User: The target is galactoside 2-alpha-L-fucosyltransferase SEC1 from Penaeus: MTDTKRRLYTQAREILADVQQKWQSANNSTVLPVLVGFHVRRTDYASHASWAFGSKLPGTTYFTRALNYYRKKFSNKVAFVVASDDMAFVRRSLGMHSDVYFSSGKSAFEDMALLSSCNHSIVTMGSYGFWTGYLAGGEVVYPDVWTRRRYRFAREMYEITGIGNFTPIFPD

The starting nanobody, numbered sequentially: QVQLVESGGGLVQPGGRLRLSCAASGFIFDLLMMQWYRQSPGTERELVAAIILLDGKIDYGDSVKGRFTISRDNAKTTVYLEMNSLKPEDTATYYCSAMELFGWYWGRGTQVTVSS

Folding the sequences together gives this model.
Amino acid sequence: MTDTKRRLYTQAREILADVQQKWQSANNSTVLPVLVGFHVRRTDYASHASWAFGSKLPGTTYFTRALNYYRKKFSNKVAFVVASDDMAFVRRSLGMHSDVYFSSGKSAFEDMALLSSCNHSIVTMGSYGFWTGYLAGGEVVYPDVWTRRRYRFAREMYEITGIGNFTPIFPD
Amino acid sequence: QVQLVESGGGLVQPGGRLRLSCAASGFIFDLLMMQWYRQSPGTERELVAAIILLDGKIDYGDSVKGRFTISRDNAKTTVYLEMNSLKPEDTATYYCSAMELFGWYWGRGTQVTVSS
Repeated sequence: MTDTKRRLYTQAREILADVQQKWQSANNSTVLPVLVGFHVRRTDYASHASWAFGSKLPGTTYFTRALNYYRKKFSNKVAFVVASDDMAFVRRSLGMHSDVYFSSGKSAFEDMALLSSCNHSIVTMGSYGFWTGYLAGGEVVYPDVWTRRRYRFAREMYEITGIGNFTPIFPD
Repeated sequence: QVQLVESGGGLVQPGGRLRLSCAASGFIFDLLMMQWYRQSPGTERELVAAIILLDGKIDYGDSVKGRFTISRDNAKTTVYLEMNSLKPEDTATYYCSAMELFGWYWGRGTQVTVSS
């Protein structure tokens, strides 16, 4: 168990170093970009989010706002590493961004090691994404949904757990 | 197979105390965020307390701070909610929840009634 965990995190750091090299080449730069893990949860999320949030799941508007938050914060010296339970969707939705890099999507444990080894995080709703952000230990951007039915799960959970560095972004 | 089982609810007078238990089986216990929620008729579900078992971080809802305490017993894979100075407005169904790497799970709830 400990050796397997060690191998996963060693592999993750090697992948992230490769991402930084690709970013440097693409930007003709010697500066190391800040790494931001970006987890998108698609499956079984929709039914809970529709009921809980009253209208609409976070989509491309949220994704664009979350990316731009970090781009502004780090003066575009940032690379995003994306993992999802629906890699086809995220490649279609985010593949036009030159600062976005995609996980191979081989396993949830490899993706957890990868995302939690980044400096900061973007998440959607769901337990897996929460853990990618919490374990990374940097800033975590999450969709700030306010339900008209006063369902407080997303916002209240993040604000009450006392886990600093959580940043709400309105998804619409 | 994973399971969350609450117990310890009941009828108690104002100013009284109760201890709720949530036994978590089938999980990797140290990798859970465990939570207590409550809901009374005609109200929204309210987060009461949370504990991240990996590092022991705890937080409480404002309405219960100073009166309620969340704790754990690793050997029994159980989380507790110690409720003191109970008020009629604490009357609700109390739900245990566990958020692990791949999912979020809920117990069936236990009733707490605070009445004279």

Model: All structures and binding effects here are computational predictions, not experimental measurements.

User: The starting binder has no reliable pose, so its contacts are unknown. Would L32V, in CDR1, loosen its grip?

Model: No, its predicted grip tightens greatly, making this the parent sequence. V32 only grazes the target's W131, so contacts hardly explain the gain; perhaps the shorter side chain lets the loop settle.

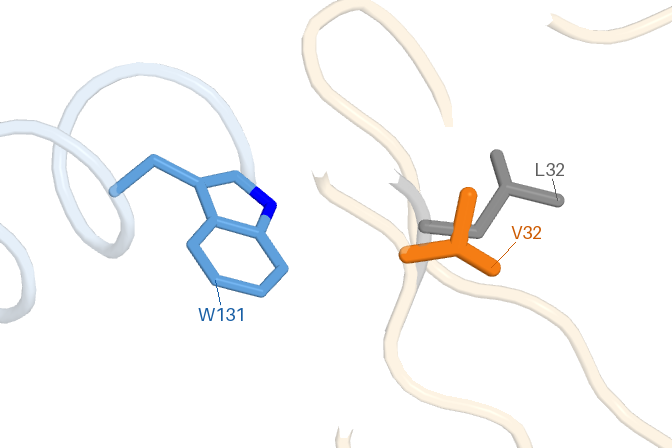
L32V near target W131, with the old side chain gray, the new one orange and target residues blue. The close-ups each come from a single predicted structure, whose polar contacts are dashed; the discussion ignores those that don't recur across predictions.

User: In CDR3, L101 rests against target Y128 and W131 and makes backbone hydrogen bonds to S127 and Y128; G103 also bonds to S127. How would L101F/G103K fare?

Model: Likely worse than the parent sequence. F101 shifts to target F109 and M112, while K103 merely brushes S127. Losing those backbone bonds may be the cost, though either swap could be responsible.

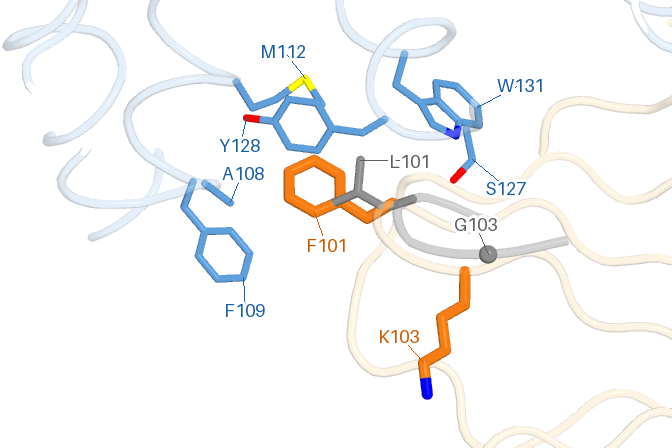
L101F/G103K with target A108, F109, M112, S127, Y128 and W131.

User: Next to that same L101, F102 lies against target A108, F109 and Y128. Would L101S/F102W help or hurt?

Model: Hurt badly, by prediction. W102 keeps those partners, but S101 makes only faint contact, and the backbone bonds from binder positions 101 and 103 disappear. Serine is probably too small and polar for this hydrophobic patch.

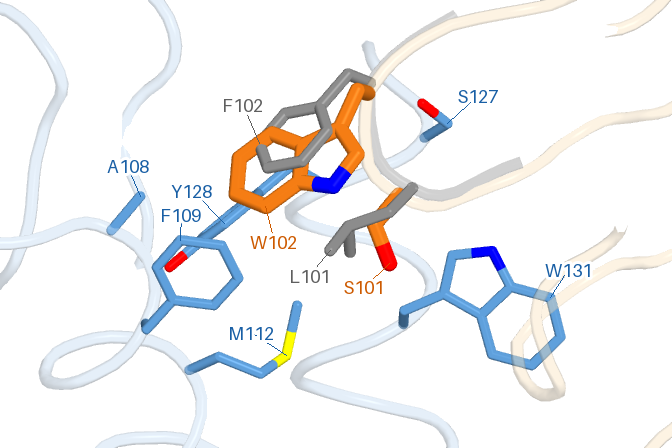
L101S/F102W with target A108, F109, M112, S127, Y128 and W131.

User: V32 and K57 skim target W131 and Y134, respectively, and E100's backbone bonds to S127. Would the V32L/K57R/E100D variant lose grip?

Model: Yes, its modelled grip loosens sharply, leaving no reliable pose. Restored L32 is the likeliest cause, since the starting binder has the same problem.

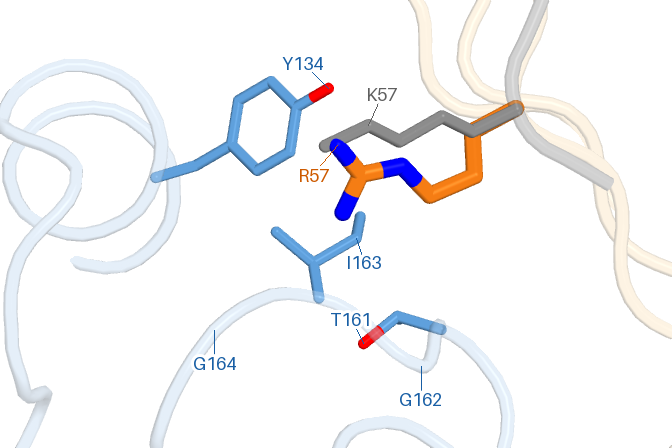
K57R with target Y134, T161, G162, I163 and G164.

User: D59, in CDR2, touches target I160, while L101 engages S127, Y128 and W131. How would D59F/L101I fare?

Model: Likely better, and it becomes the parent sequence. F59 covers target I160 and T161, while I101 sits against M112 and W131. Elsewhere, binder M33 meets target W131, E44 forms a salt bridge with target R152, and R45 meets target F153. Phenylalanine plausibly suits nonpolar I160 better than aspartate does, but neither swap is isolated.

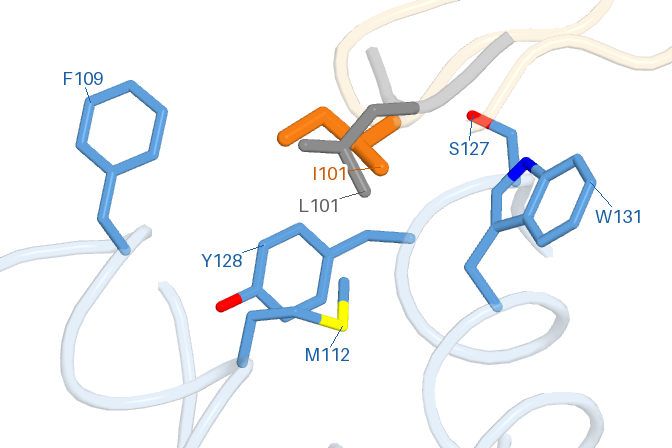
L101I with target F109, M112, S127, Y128 and W131.

User: E100 bonds to target S127 through its backbone. Would E100D alone help or hurt?

Model: Neither, really, in the predictions, so the parent sequence stays. D100 keeps the bond, which presumably does not depend on side-chain length.

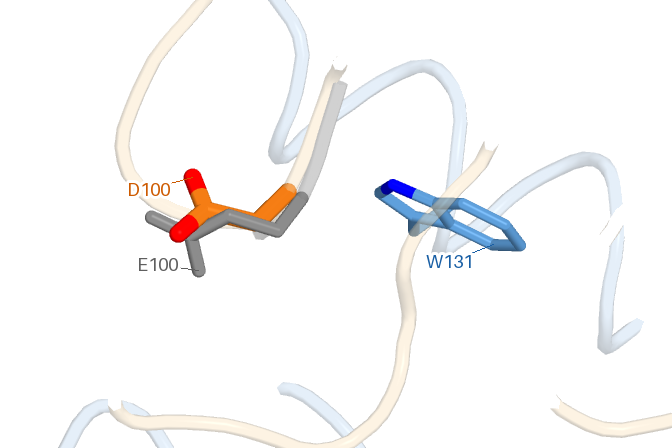
E100D near target W131.

User: V32 grazes target W131, and F59 covers I160 and T161. Would V32M/F59D lose grip?

Model: Yes, its expected grip loosens greatly. M32 still only grazes W131, D59 scarcely reaches its two neighbors, and binder M33 leaves W131. A longer residue at 32 and lost hydrophobic cover at 59 could both contribute.

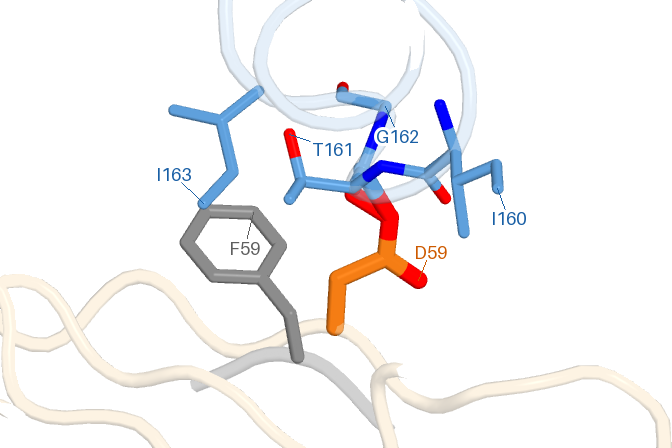
F59D with target I160, T161, G162 and I163.

User: F29, in CDR1, leans on target F109, and I101 on M112 and W131. How would F29K/I101E fare?

Model: Likely far worse, with no dependable pose. Both swaps put charges against hydrophobic surface, where shedding their water is probably costly.

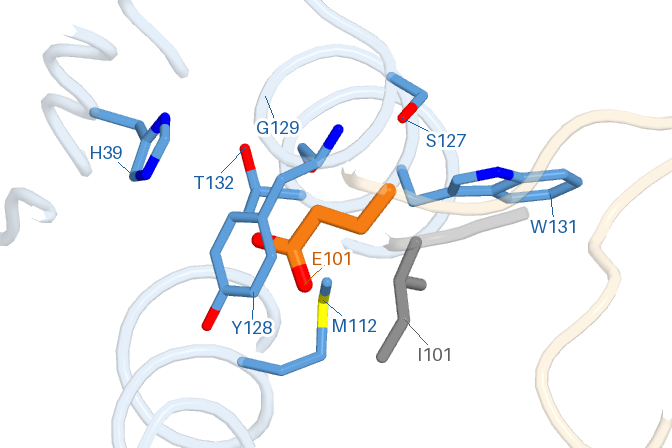
I101E laid onto the parent sequence's pose, with target residues including M112, S127, Y128 and W131.

User: A50, in CDR2, has no consistent target contact, and E100 has its backbone bond to target S127. Would A50V/E100L help or hurt?

Model: Neither is predicted, and the parent sequence stands. V50 brushes target T161, and L100's backbone bonds to both S127 and W131. Binder F102 gains target Y128 while M33 loses target W131, so small changes may cancel.

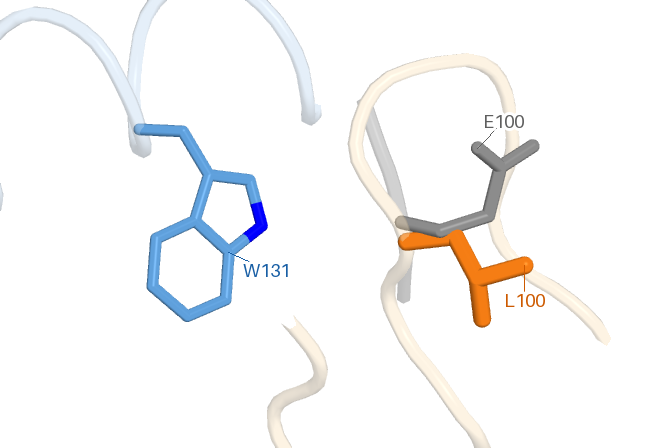
E100L near target W131.

User: With F59 lying on target I160 and T161, would the F59L variant lose grip?

Model: No, its computed grip stays about the same, and F59 is retained. L59 still meets I160, suggesting that a nonaromatic hydrophobe suffices. The salt bridge from binder E44 to target R152 disappears at little apparent cost.

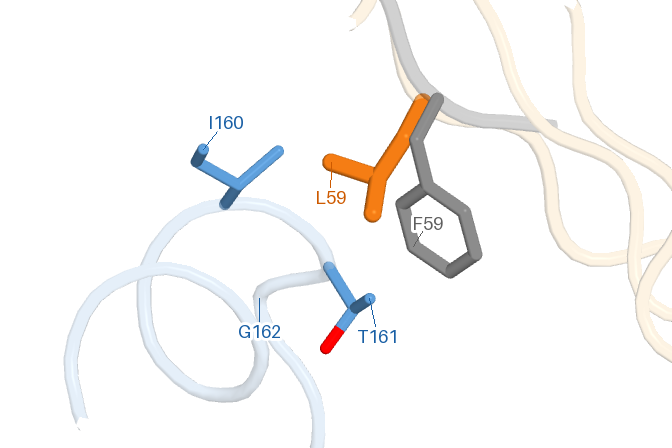
F59L with target I160, T161 and G162.

User: I101 nestles against target M112 and W131. How would I101H fare?

Model: Likely worse than the parent sequence. H101 makes backbone bonds to target S127 and Y128 but gives up the hydrophobic packing. Those bonds apparently cannot compensate for a more polar side chain here.

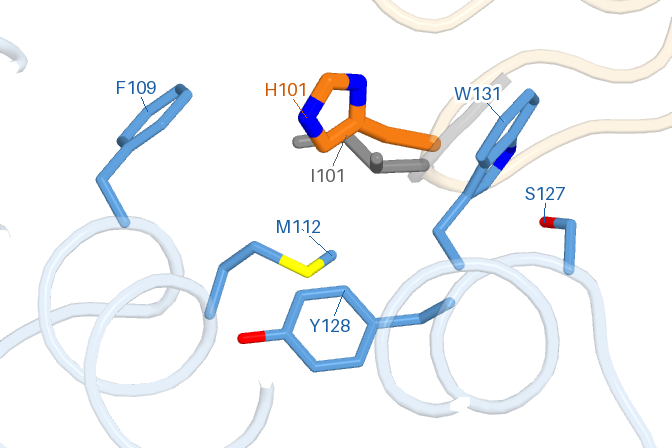
I101H with target F109, M112, S127, Y128 and W131.

User: V32 skims target W131, and F102 rests on A108 and F109. Would V32F/F102Q help or hurt?

Model: It is predicted to hurt greatly. F32 gains no firmer contact, while Q102 leaves that patch and just brushes target R41 and S127. Losing the ring at 102 is a plausible cause, as is crowding at 32.

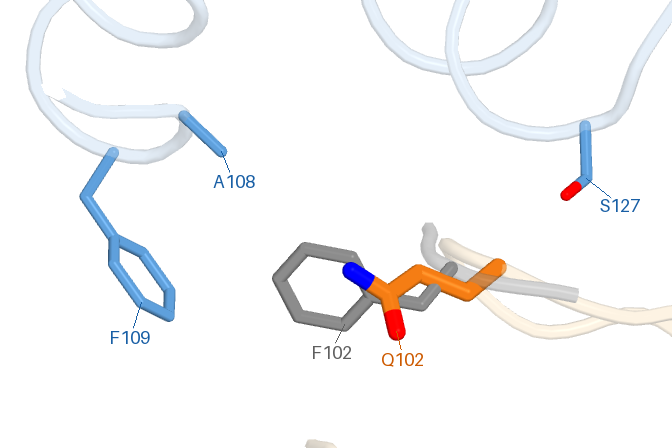
F102Q with target A108, F109 and S127.

User: L31, in CDR1, contacts target W131 and L135; L53, in CDR2, has no regular partner; E100 bonds to target S127. Would L31I/L53I/E100L lose grip?

Model: No, its predicted grip tightens, and all three swaps enter the parent sequence. I31 keeps W131, I53 still lacks a partner, and L100 keeps the backbone bond. Binder D55 and F102 gain target Y134 and Y128, respectively, while binder M33, E44 and R45 lose contacts. The loops may sit more favorably, but no single swap can be credited.

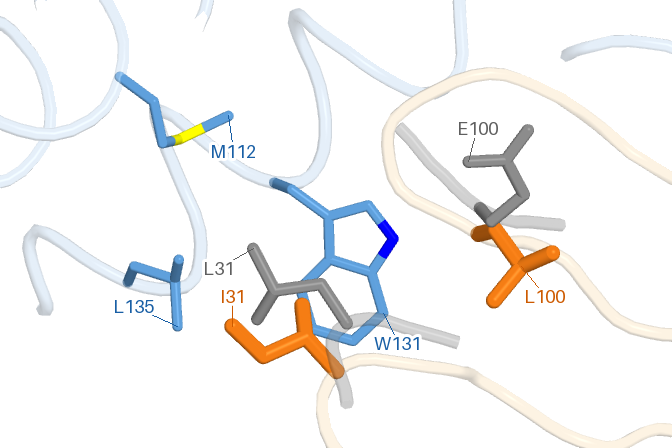
L31I/E100L with target M112, W131 and L135.

User: F59 covers target I160 and T161. I101 now contacts target M112, Y128 and W131, with backbone bonds to S127 and Y128. How would F59D/I101L fare?

Model: Likely worse. D59 trades its packing for a hydrogen bond to the backbone of target G162, and L101 keeps its bonds but stops packing against Y128. Reduced nonpolar contact at either site may explain it.

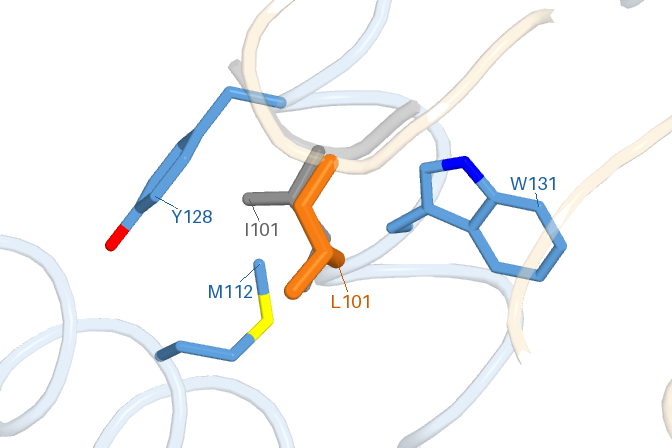
I101L with target M112, Y128 and W131.

User: L54, in CDR2, lightly touches target L135, and L100's backbone bonds to S127. Would L54I/L100D help or hurt?

Model: Neither, really, as modelled, so the parent sequence remains. Both new residues keep those contacts. Binder D30 gains a salt bridge to target K5, and binder F29 and M33 gain packing, perhaps offsetting the loss of I101's backbone bonds.

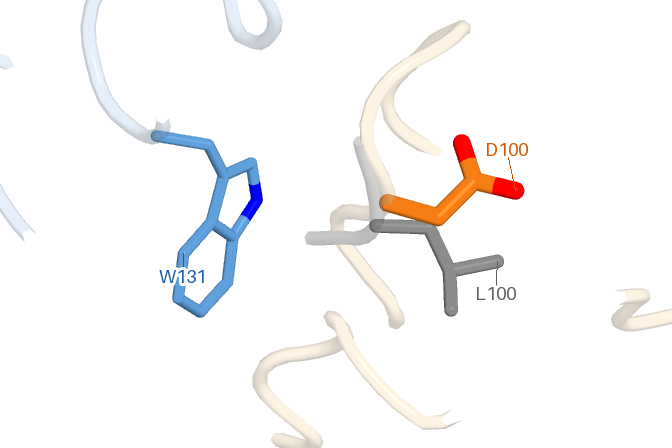
L100D near target W131.

User: Which design is best overall, and what does this target want?

Model: The best carries L31I/L32V/L53I/D59F/E100L/L101I and is predicted to bind far better than the start, with a confidently modelled interface: QVQLVESGGGLVQPGGRLRLSCAASGFIFDIVMMQWYRQSPGTERELVAAIIILDGKIFYGDSVKGRFTISRDNAKTTVYLEMNSLKPEDTATYYCSAMLIFGWYWGRGTQVTVSS

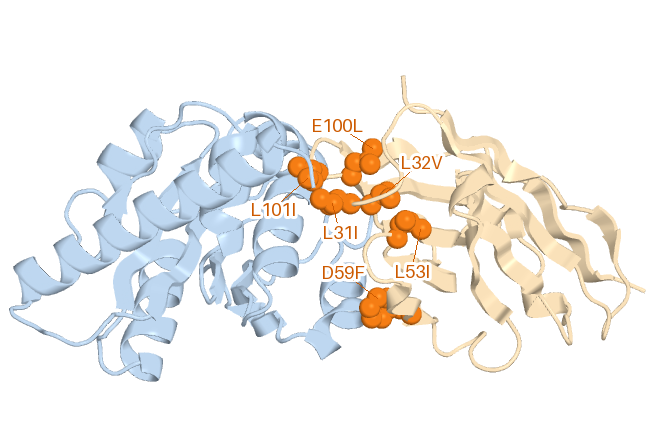
The whole final complex, with the target pale blue, the binder pale orange and side chains that differ from the start as orange spheres.

The predictions favor a largely hydrophobic interface centered on CDR3, whose backbone at 100, 101 and 103 bonds to target S127. They favor an aliphatic residue such as isoleucine at 101, against target M112, Y128 and W131, and phenylalanine at 102, against A108, F109 and Y128. Binder M99 and W104 add packing around target M157, though neither is varied. Position 100 tolerates acidic residues or leucine.

Outside CDR3, they favor compact valine at 32 and phenylalanine or leucine at 59, over target I160. The clearest things to avoid are leucine at 32 and histidine at 101. Combined swaps also argue, less directly, against other bulky residues at 32, aspartate at 59, and polar or charged side chains at 29, 101 and 102.